Mutating a helical minibinder against a Prochlorococcus protein

The starting design is an 82-residue minibinder that lays its first helix against helices of the target, a membrane fusion protein biotin-lipoyl like domain-containing protein from Prochlorococcus. All structures and effects on binding here are a prediction model's estimates, presumably reasonable but not measured.

The target sequence, possibly one domain of the protein: MSLNGLTSIVQDSNTVNQGDLIFKLDQDRAWLLENLDKGKWPEIRSELAALERKISKLIISVQENNVDI

The starting binder: MSLVERIIRILKLYRDLLRLNPGPDPRDAIKDANIASYYNKGKSKAEGLRADENIVAKYEPTDEGDDKMLTEAISILEELAQ

Computed backbone of the complex, before any changes:
Amino acid sequence: MSLNGLTSIVQDSNTVNQGDLIFKLDQDRAWLLENLDKGKWPEIRSELAALERKISKLIISVQENNVDI
Amino acid sequence: MSLVERIIRILKLYRDLLRLNPGPDPRDAIKDANIASYYNKGKSKAEGLRADENIVAKYEPTDEGDDKMLTEAISILEELAQ
Repeated sequence: MSLNGLTSIVQDSNTVNQGDLIFKLDQDRAWLLENLDKGKWPEIRSELAALERKISKLIISVQENNVDI
Repeated sequence: MSLVERIIRILKLYRDLLRLNPGPDPRDAIKDANIASYYNKGKSKAEGLRADENIVAKYEPTDEGDDKMLTEAISILEELAQ
């Protein structure tokens, strides 16, 4: 049973903390992308867009590691 | 909240997430120069031409090196926010 084979369950404070971190990081990512779409910070737009992509890749990578069980 | 303050929060959250997810394989691409490139270019535009020093080259491409790199980047941005 896949749920019984998981060492990370919701009662673990690390698991709850990770879910909270992902949620908050994704909110900030979405905020960043929305403002870039509005044309804000043109002098560093490419750097901020690269940061947004790195955040997205980190979240995806972490979530994929948790799912491959 | 200003841009610099938001970026500081983002980098702290990013570092915390990496601390909870140690490992060589899934995060190798995330450890590359892209975070340091953001830091160097953002600092360069805020502080002028000589702020292009590559902070990534100072640190090993390991979980511990990434943590130290992010910690230094956060510290520098916090000084800029003052």

Binder Leu3 sits against target Trp31, Trp41 and Leu48, while binder Arg6 and Arg9 form salt bridges with target Asp28. Further along, binder Ile10, Leu13, Tyr14 and Leu17 cover a hydrophobic strip that includes target Leu21, Leu25, Ile55 and Leu58. Each round mutates the parent sequence, the best binder so far, and is compared with it.

Round 1 changes leucine 3 to methionine and arginine 27 to serine, which seems not to matter for predicted binding. Met3 keeps both target tryptophans but loses target Leu48, and Ser27 gives up the arginine's contact with target Leu58. Neither lost contact appears essential. The parent sequence stays.

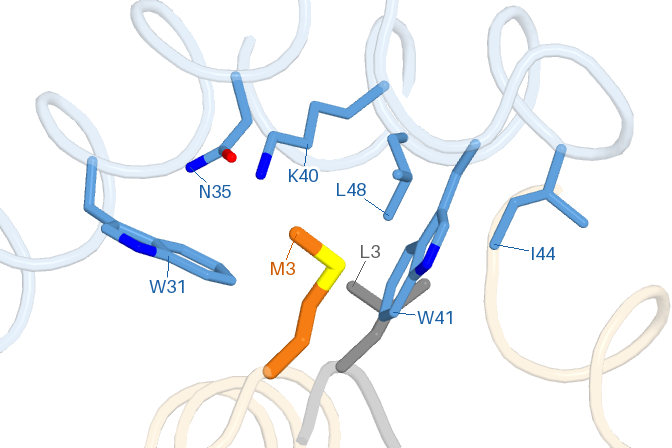
Leucine 3 to methionine, with the old side chain gray, the new one orange, and target residues including Trp31, Trp41 and Leu48 blue. Throughout, dashed lines are the polar contacts of just the one model drawn; the text follows the consensus of the predictions, so the two can differ.

If leucine 3 to alanine and leucine 17 to tyrosine are introduced, as in round 2, binding is predicted to weaken greatly. The binder can no longer be placed reliably. Alanine may be too short for the target tryptophans, and tyrosine too bulky for the space among target Leu21, Ile22, Leu58 and Val62. Either could be responsible.

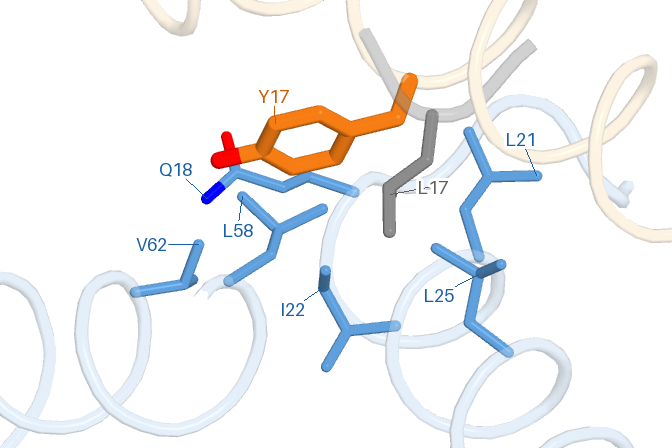
Leucine 17 to tyrosine, among target Leu21, Ile22, Leu58 and Val62.

Round 3 takes tyrosine 14 to lysine and lysine 45 to isoleucine. In computed binding, the variant is essentially unchanged. Lys14 loses target Ile55 but still meets target Leu58, probably through its hydrocarbon stem. Position 45 makes no lasting contact either way, and neither mutation is kept.

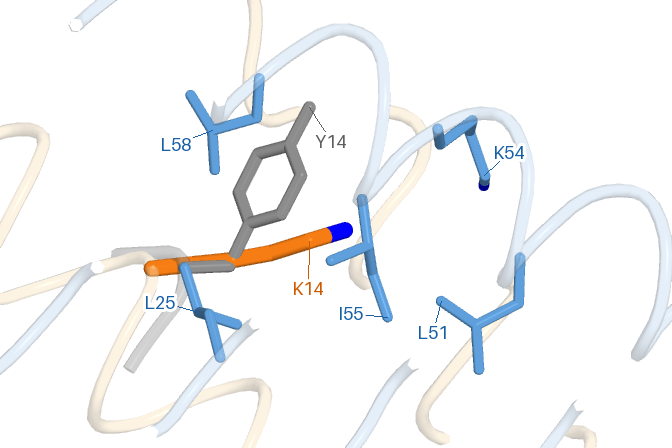
Tyrosine 14 to lysine, near target Ile55 and Leu58.

Arginine 6 to leucine with isoleucine 30 to serine, in round 4, seems to hurt predicted binding badly. No dependable placement emerges. Leucine cannot reproduce the salt bridge to target Asp28, while serine, replacing a residue with no stable target contact, might destabilize the binder's second helix.

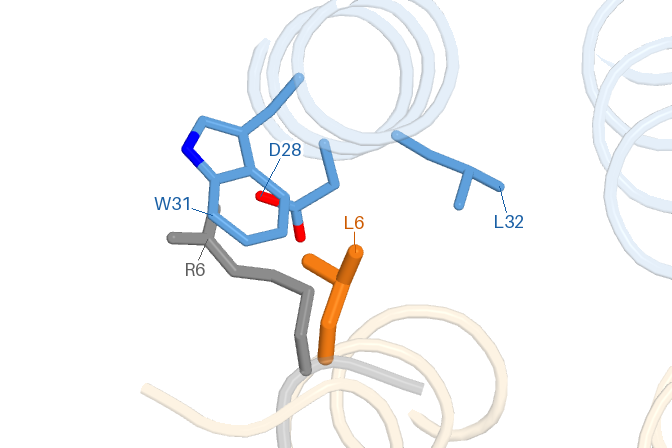
Arginine 6 to leucine, with target Asp28, Trp31 and Leu32.

When round 5 introduces proline 26 to valine and tyrosine 38 to arginine, binding is predicted to improve greatly. Neither new residue holds onto the target, and the tyrosine's contact with target Glu47 disappears. The binder instead shifts, bringing its Ile10 to target Leu32, its Asp32 to target Glu47 and its Ala36 to target Ile44, while its Leu18 leaves target Leu58. Better seating of the second helix may explain the gain, but the contacts do not reveal which mutation causes it. Both enter the parent sequence.

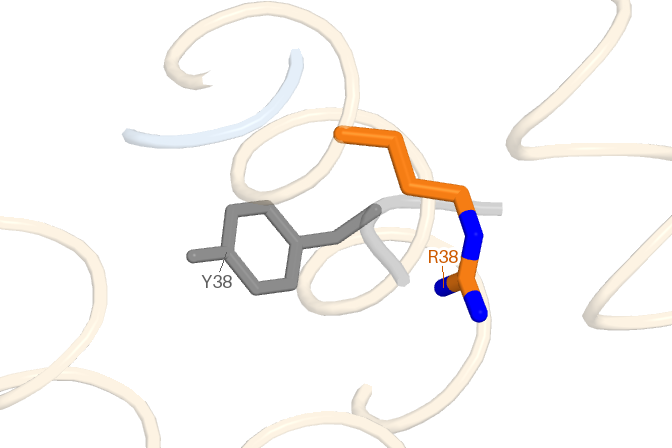
Tyrosine 38 to arginine, with the old binder laid onto the new pose and no target residue near enough to draw.

Round 6 changes asparagine 21 to glycine and aspartate 28 to glutamate. In modelled binding, this variant is severely impaired, and its position on the target is uncertain. Glycine removes a loop side chain that hydrogen-bonds to target Gln18 and touches target Val62. Glutamate preserves the charge that pairs with target Lys54, making it chemically the milder change.

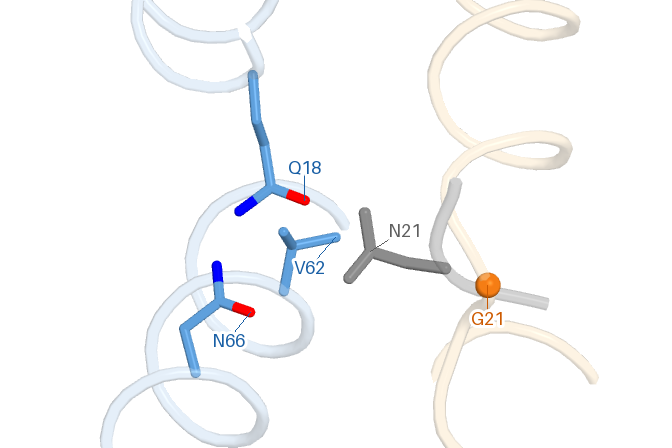
Asparagine 21 to glycine, laid onto the earlier pose beside target Gln18 and Val62.

Round 7, arginine 6 to phenylalanine with tyrosine 14 to asparagine, appears to hurt predicted binding. In a shifted pose, Phe6 adds contact with target Leu32 but forfeits the salt bridge to target Asp28. Asn14 only grazes target Leu58, where the tyrosine rests. The new ring apparently cannot repay the lost charge pairing and hydrophobic cover.

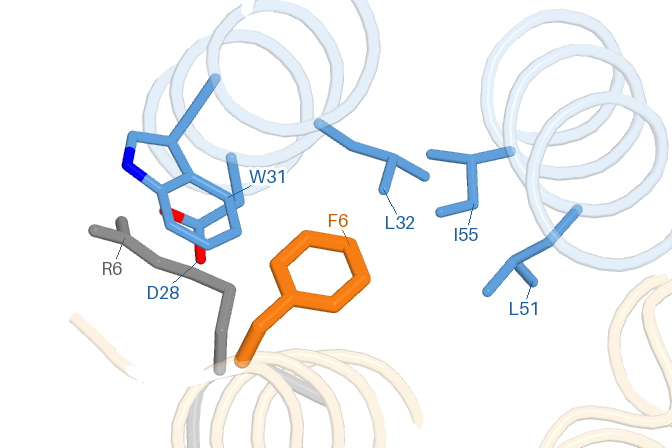
Arginine 6 to phenylalanine, near target Asp28, Trp31 and Leu32.

If isoleucine 10 goes to leucine and leucine 18 to glutamate, as in round 8, binding is expected to weaken. Leu10 keeps target Asp28 and Ile55 but misses target Leu32, suggesting that side-chain branching matters. Glu18, like the leucine, only brushes target Leu58, but brings a charge to that nonpolar surface. New salt bridges elsewhere do not compensate.

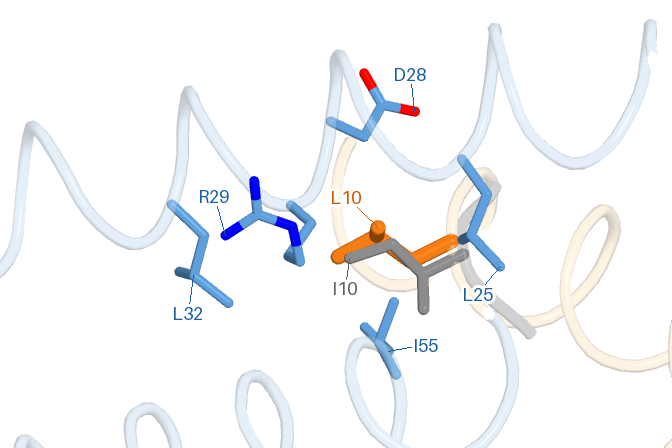
Isoleucine 10 to leucine, with target Asp28, Leu32 and Ile55.

Round 9 takes leucine 13 to methionine and alanine 36 to leucine, and computed binding is impaired. Met13 retains target Lys24 and Leu25 and adds target Leu21, but Leu36 loses the alanine's contacts with target Ile44 and Leu48. The binder shifts and other second-helix contacts break, as though leucine were too large for this site.

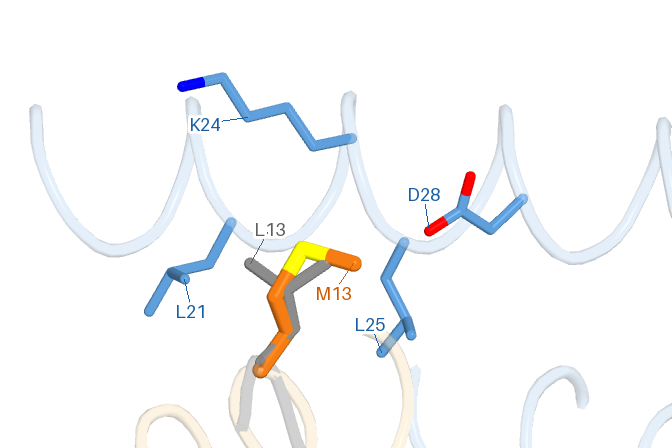
Leucine 13 to methionine, beside target Leu21, Lys24 and Leu25.

Leucine 13 to phenylalanine with alanine 36 to threonine, in round 10, seems to hurt predicted binding severely. Phe13 also reaches target Leu21, while Thr36 comes away from the target. The pose moves, separating binder Leu3 from target Trp31 and binder Asn21 from target Val62. Extra bulk at either position may unseat the binder.

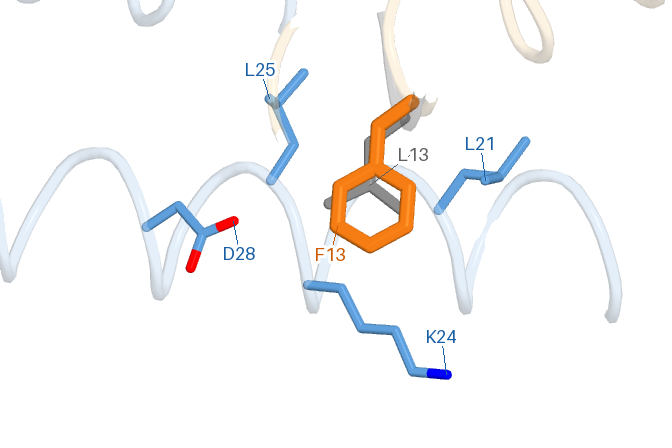
Leucine 13 to phenylalanine, beside target Leu21, Lys24 and Leu25.

When round 11 introduces tyrosine 39 to phenylalanine and lysine 45 to leucine, binding is predicted to weaken sharply. In the parent sequence, Tyr39 lies against target Glu43 and Ile44, and Lys45 now bonds to the backbone of target Glu43 and pairs with target Glu47. The variant shifts, putting Phe39 on target Leu51 and Leu45 on target Ile44. This acidic patch appears to need polar partners.

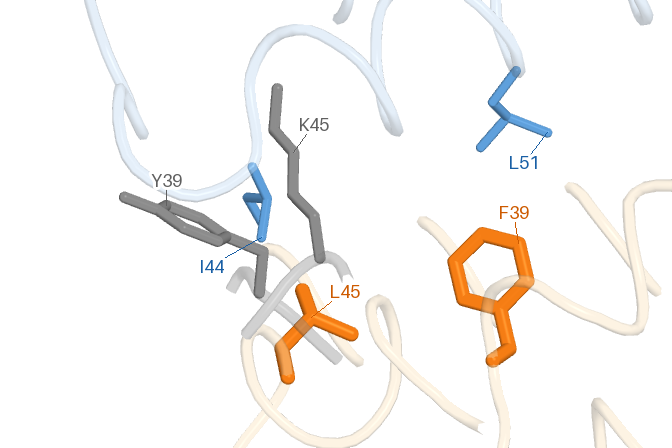
Lysine 45 to leucine and tyrosine 39 to phenylalanine near target Ile44 and Leu51, with the old binder laid onto the new pose.

Round 12 changes aspartate 28 to glutamate and aspartate 32 to tyrosine. In modelled binding, the variant is improved. Glu28 keeps the salt bridge to target Lys54. Tyr32 covers target Ala50 as well as Glu47, plausibly adding surface while relieving repulsion between two acids. Binder Leu18 regains target Leu58, and binder Tyr39 hydrogen-bonds to target Glu43. Both mutations join the parent sequence, and the tolerance of Glu28 points to glycine as the likelier problem in round 6.

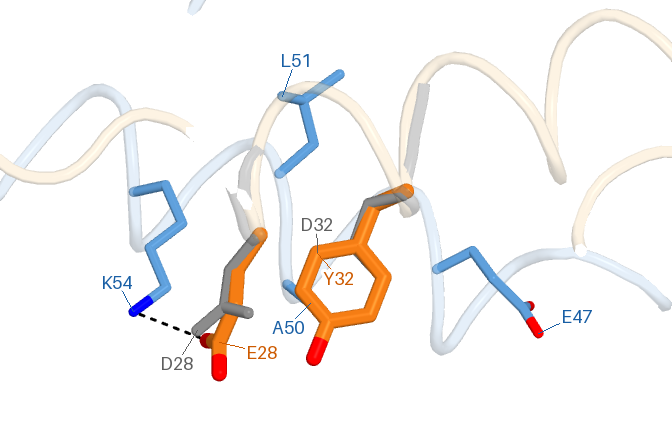
Aspartate 32 to tyrosine and aspartate 28 to glutamate, with target Glu47, Ala50 and Lys54.

Leucine 18 to lysine with lysine 45 to histidine, in round 13, seems to hurt predicted binding. Lys18 lets go of target Leu58. His45 hydrogen-bonds to target Glu47 but loses the salt bridge and the backbone bond to target Glu43, as might be expected of a shorter, mostly neutral side chain.

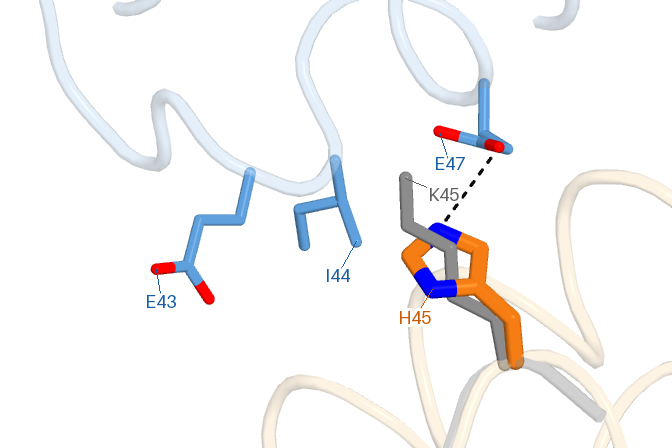
Lysine 45 to histidine, near target Glu43, Ile44 and Glu47.

If asparagine 21 goes to phenylalanine and isoleucine 35 to glutamate, as in round 14, binding is expected to weaken. Phe21 still touches target Gln18 and Val62, but without the hydrogen bond. Glu35 replaces a nonpolar contact with a negative charge beside target Glu47, which probably repels it.

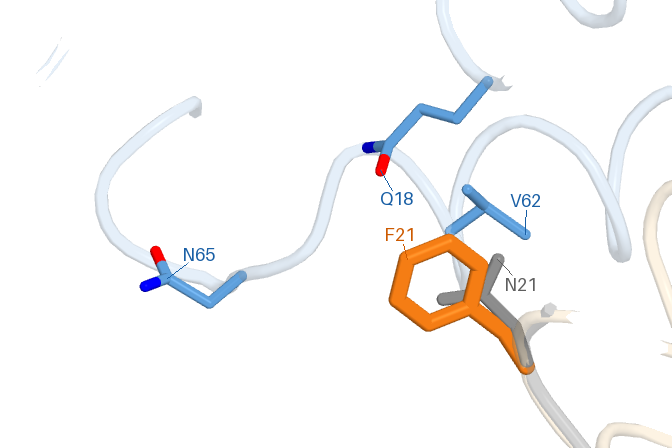
Asparagine 21 to phenylalanine, with target Gln18, Val62 and Asn65.

Round 15 takes leucine 3 to asparagine and tyrosine 14 to lysine, leaving computed binding heavily impaired. Asn3 stays by the target tryptophans but loses target Leu48, and binder positions 10 and 14 both lose target Ile55. Since Met3 and Lys14 are tolerated in earlier rounds, a polar amide against the tryptophans is the likelier cause, although the parent sequence has since changed.

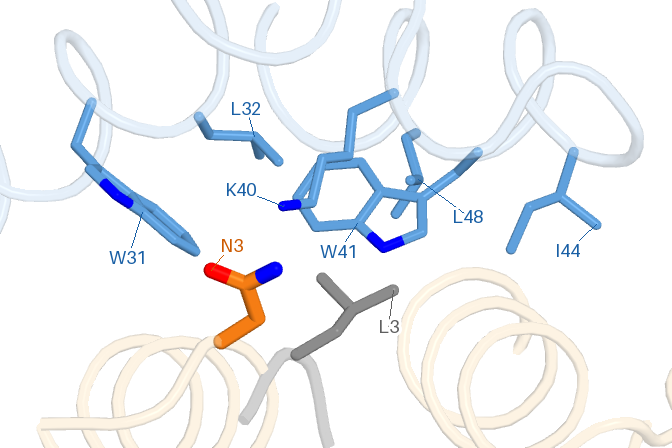
Leucine 3 to asparagine, among target Trp31, Trp41 and Leu48.

Round 16, leucine 18 to lysine with tyrosine 32 to phenylalanine, appears to hurt predicted binding greatly. Lys18 again loses target Leu58, and the ring at position 32 moves from target Glu47 and Ala50 to target Leu51 and Ile55. The tyrosine hydroxyl may help keep that ring at the more polar site.

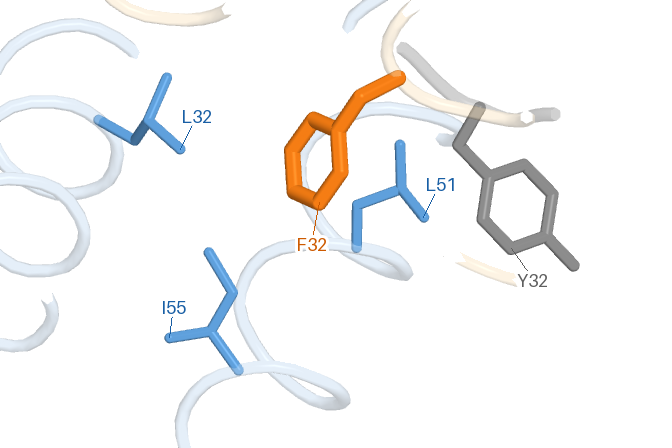
Tyrosine 32 to phenylalanine near target Leu32, Leu51 and Ile55, with the old binder laid onto the new pose.

When round 17 introduces leucine 13 to isoleucine and tyrosine 39 to arginine, binding is predicted to weaken. Ile13 adds target Leu21 and Arg39 gains a salt bridge to target Glu47, so these gains do not explain the result. The cost may lie nearby, where binder Ala36 loses target Ile44 and binder Lys45 loses its bond to the backbone of target Glu43.

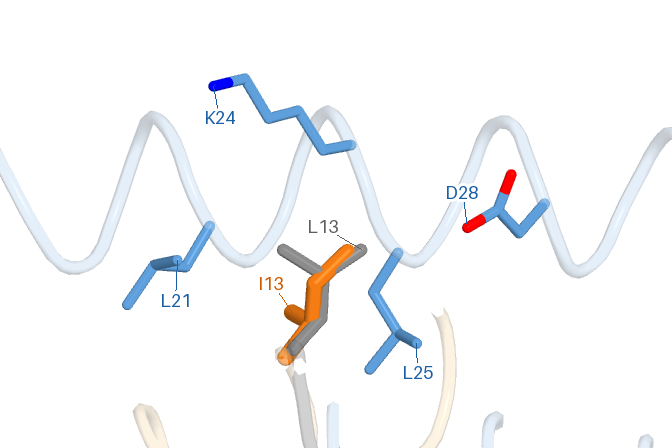
Leucine 13 to isoleucine, beside target Leu21, Lys24 and Leu25.

Round 18 changes tyrosine 14 to phenylalanine and alanine 36 to arginine. In modelled binding, the variant is strongly impaired. Phe14 adds target Leu25 and Leu51 to the tyrosine's contacts, but Arg36 loses target Ile44 and Leu48. Like leucine and threonine, arginine may be too large here, though none is tested alone.

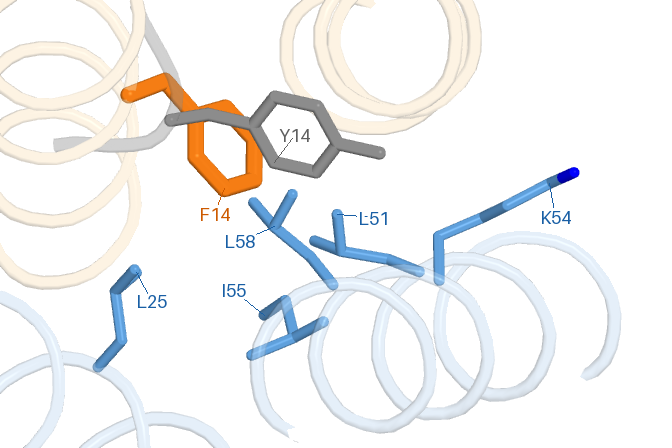
Tyrosine 14 to phenylalanine, among target Leu25, Leu51, Ile55 and Leu58.

The best design is that of round 12, carrying proline 26 to valine, aspartate 28 to glutamate, aspartate 32 to tyrosine and tyrosine 38 to arginine. Its interface is modelled with confidence, and its predicted binding is far better than that of the start.

Its sequence: MSLVERIIRILKLYRDLLRLNPGPDVREAIKYANIASRYNKGKSKAEGLRADENIVAKYEPTDEGDDKMLTEAISILEELAQ

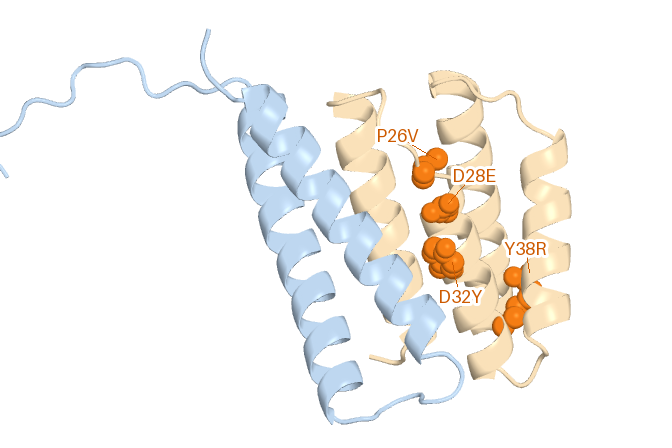
The final complex, with the target pale blue, the binder pale orange and side chains that differ from the start as orange spheres.

The predictions favor a binder whose first helix presents Leu3 to the target tryptophans and Ile10, Leu13, Tyr14, Leu17 and Leu18 to the hydrophobic strip. Around these they favor polar partners: binder Arg6 and Arg9 for target Asp28, binder Asn21 for target Gln18, and an acid at binder position 28 for target Lys54. Near target Glu43, Ile44 and Glu47, they prefer a binder with tyrosines at 32 and 39, a small alanine at 36 and a positive lysine at 45.

They disfavor bulk at binder positions 17 and 36, a small or polar residue at 3, charge at 18, an acid facing target Glu47, and nonpolar replacements for the polar partners. Because the mutations come in pairs, each preference is an inference. Across the rounds, an extra local contact seldom improves predicted binding when contacts elsewhere are lost to make it.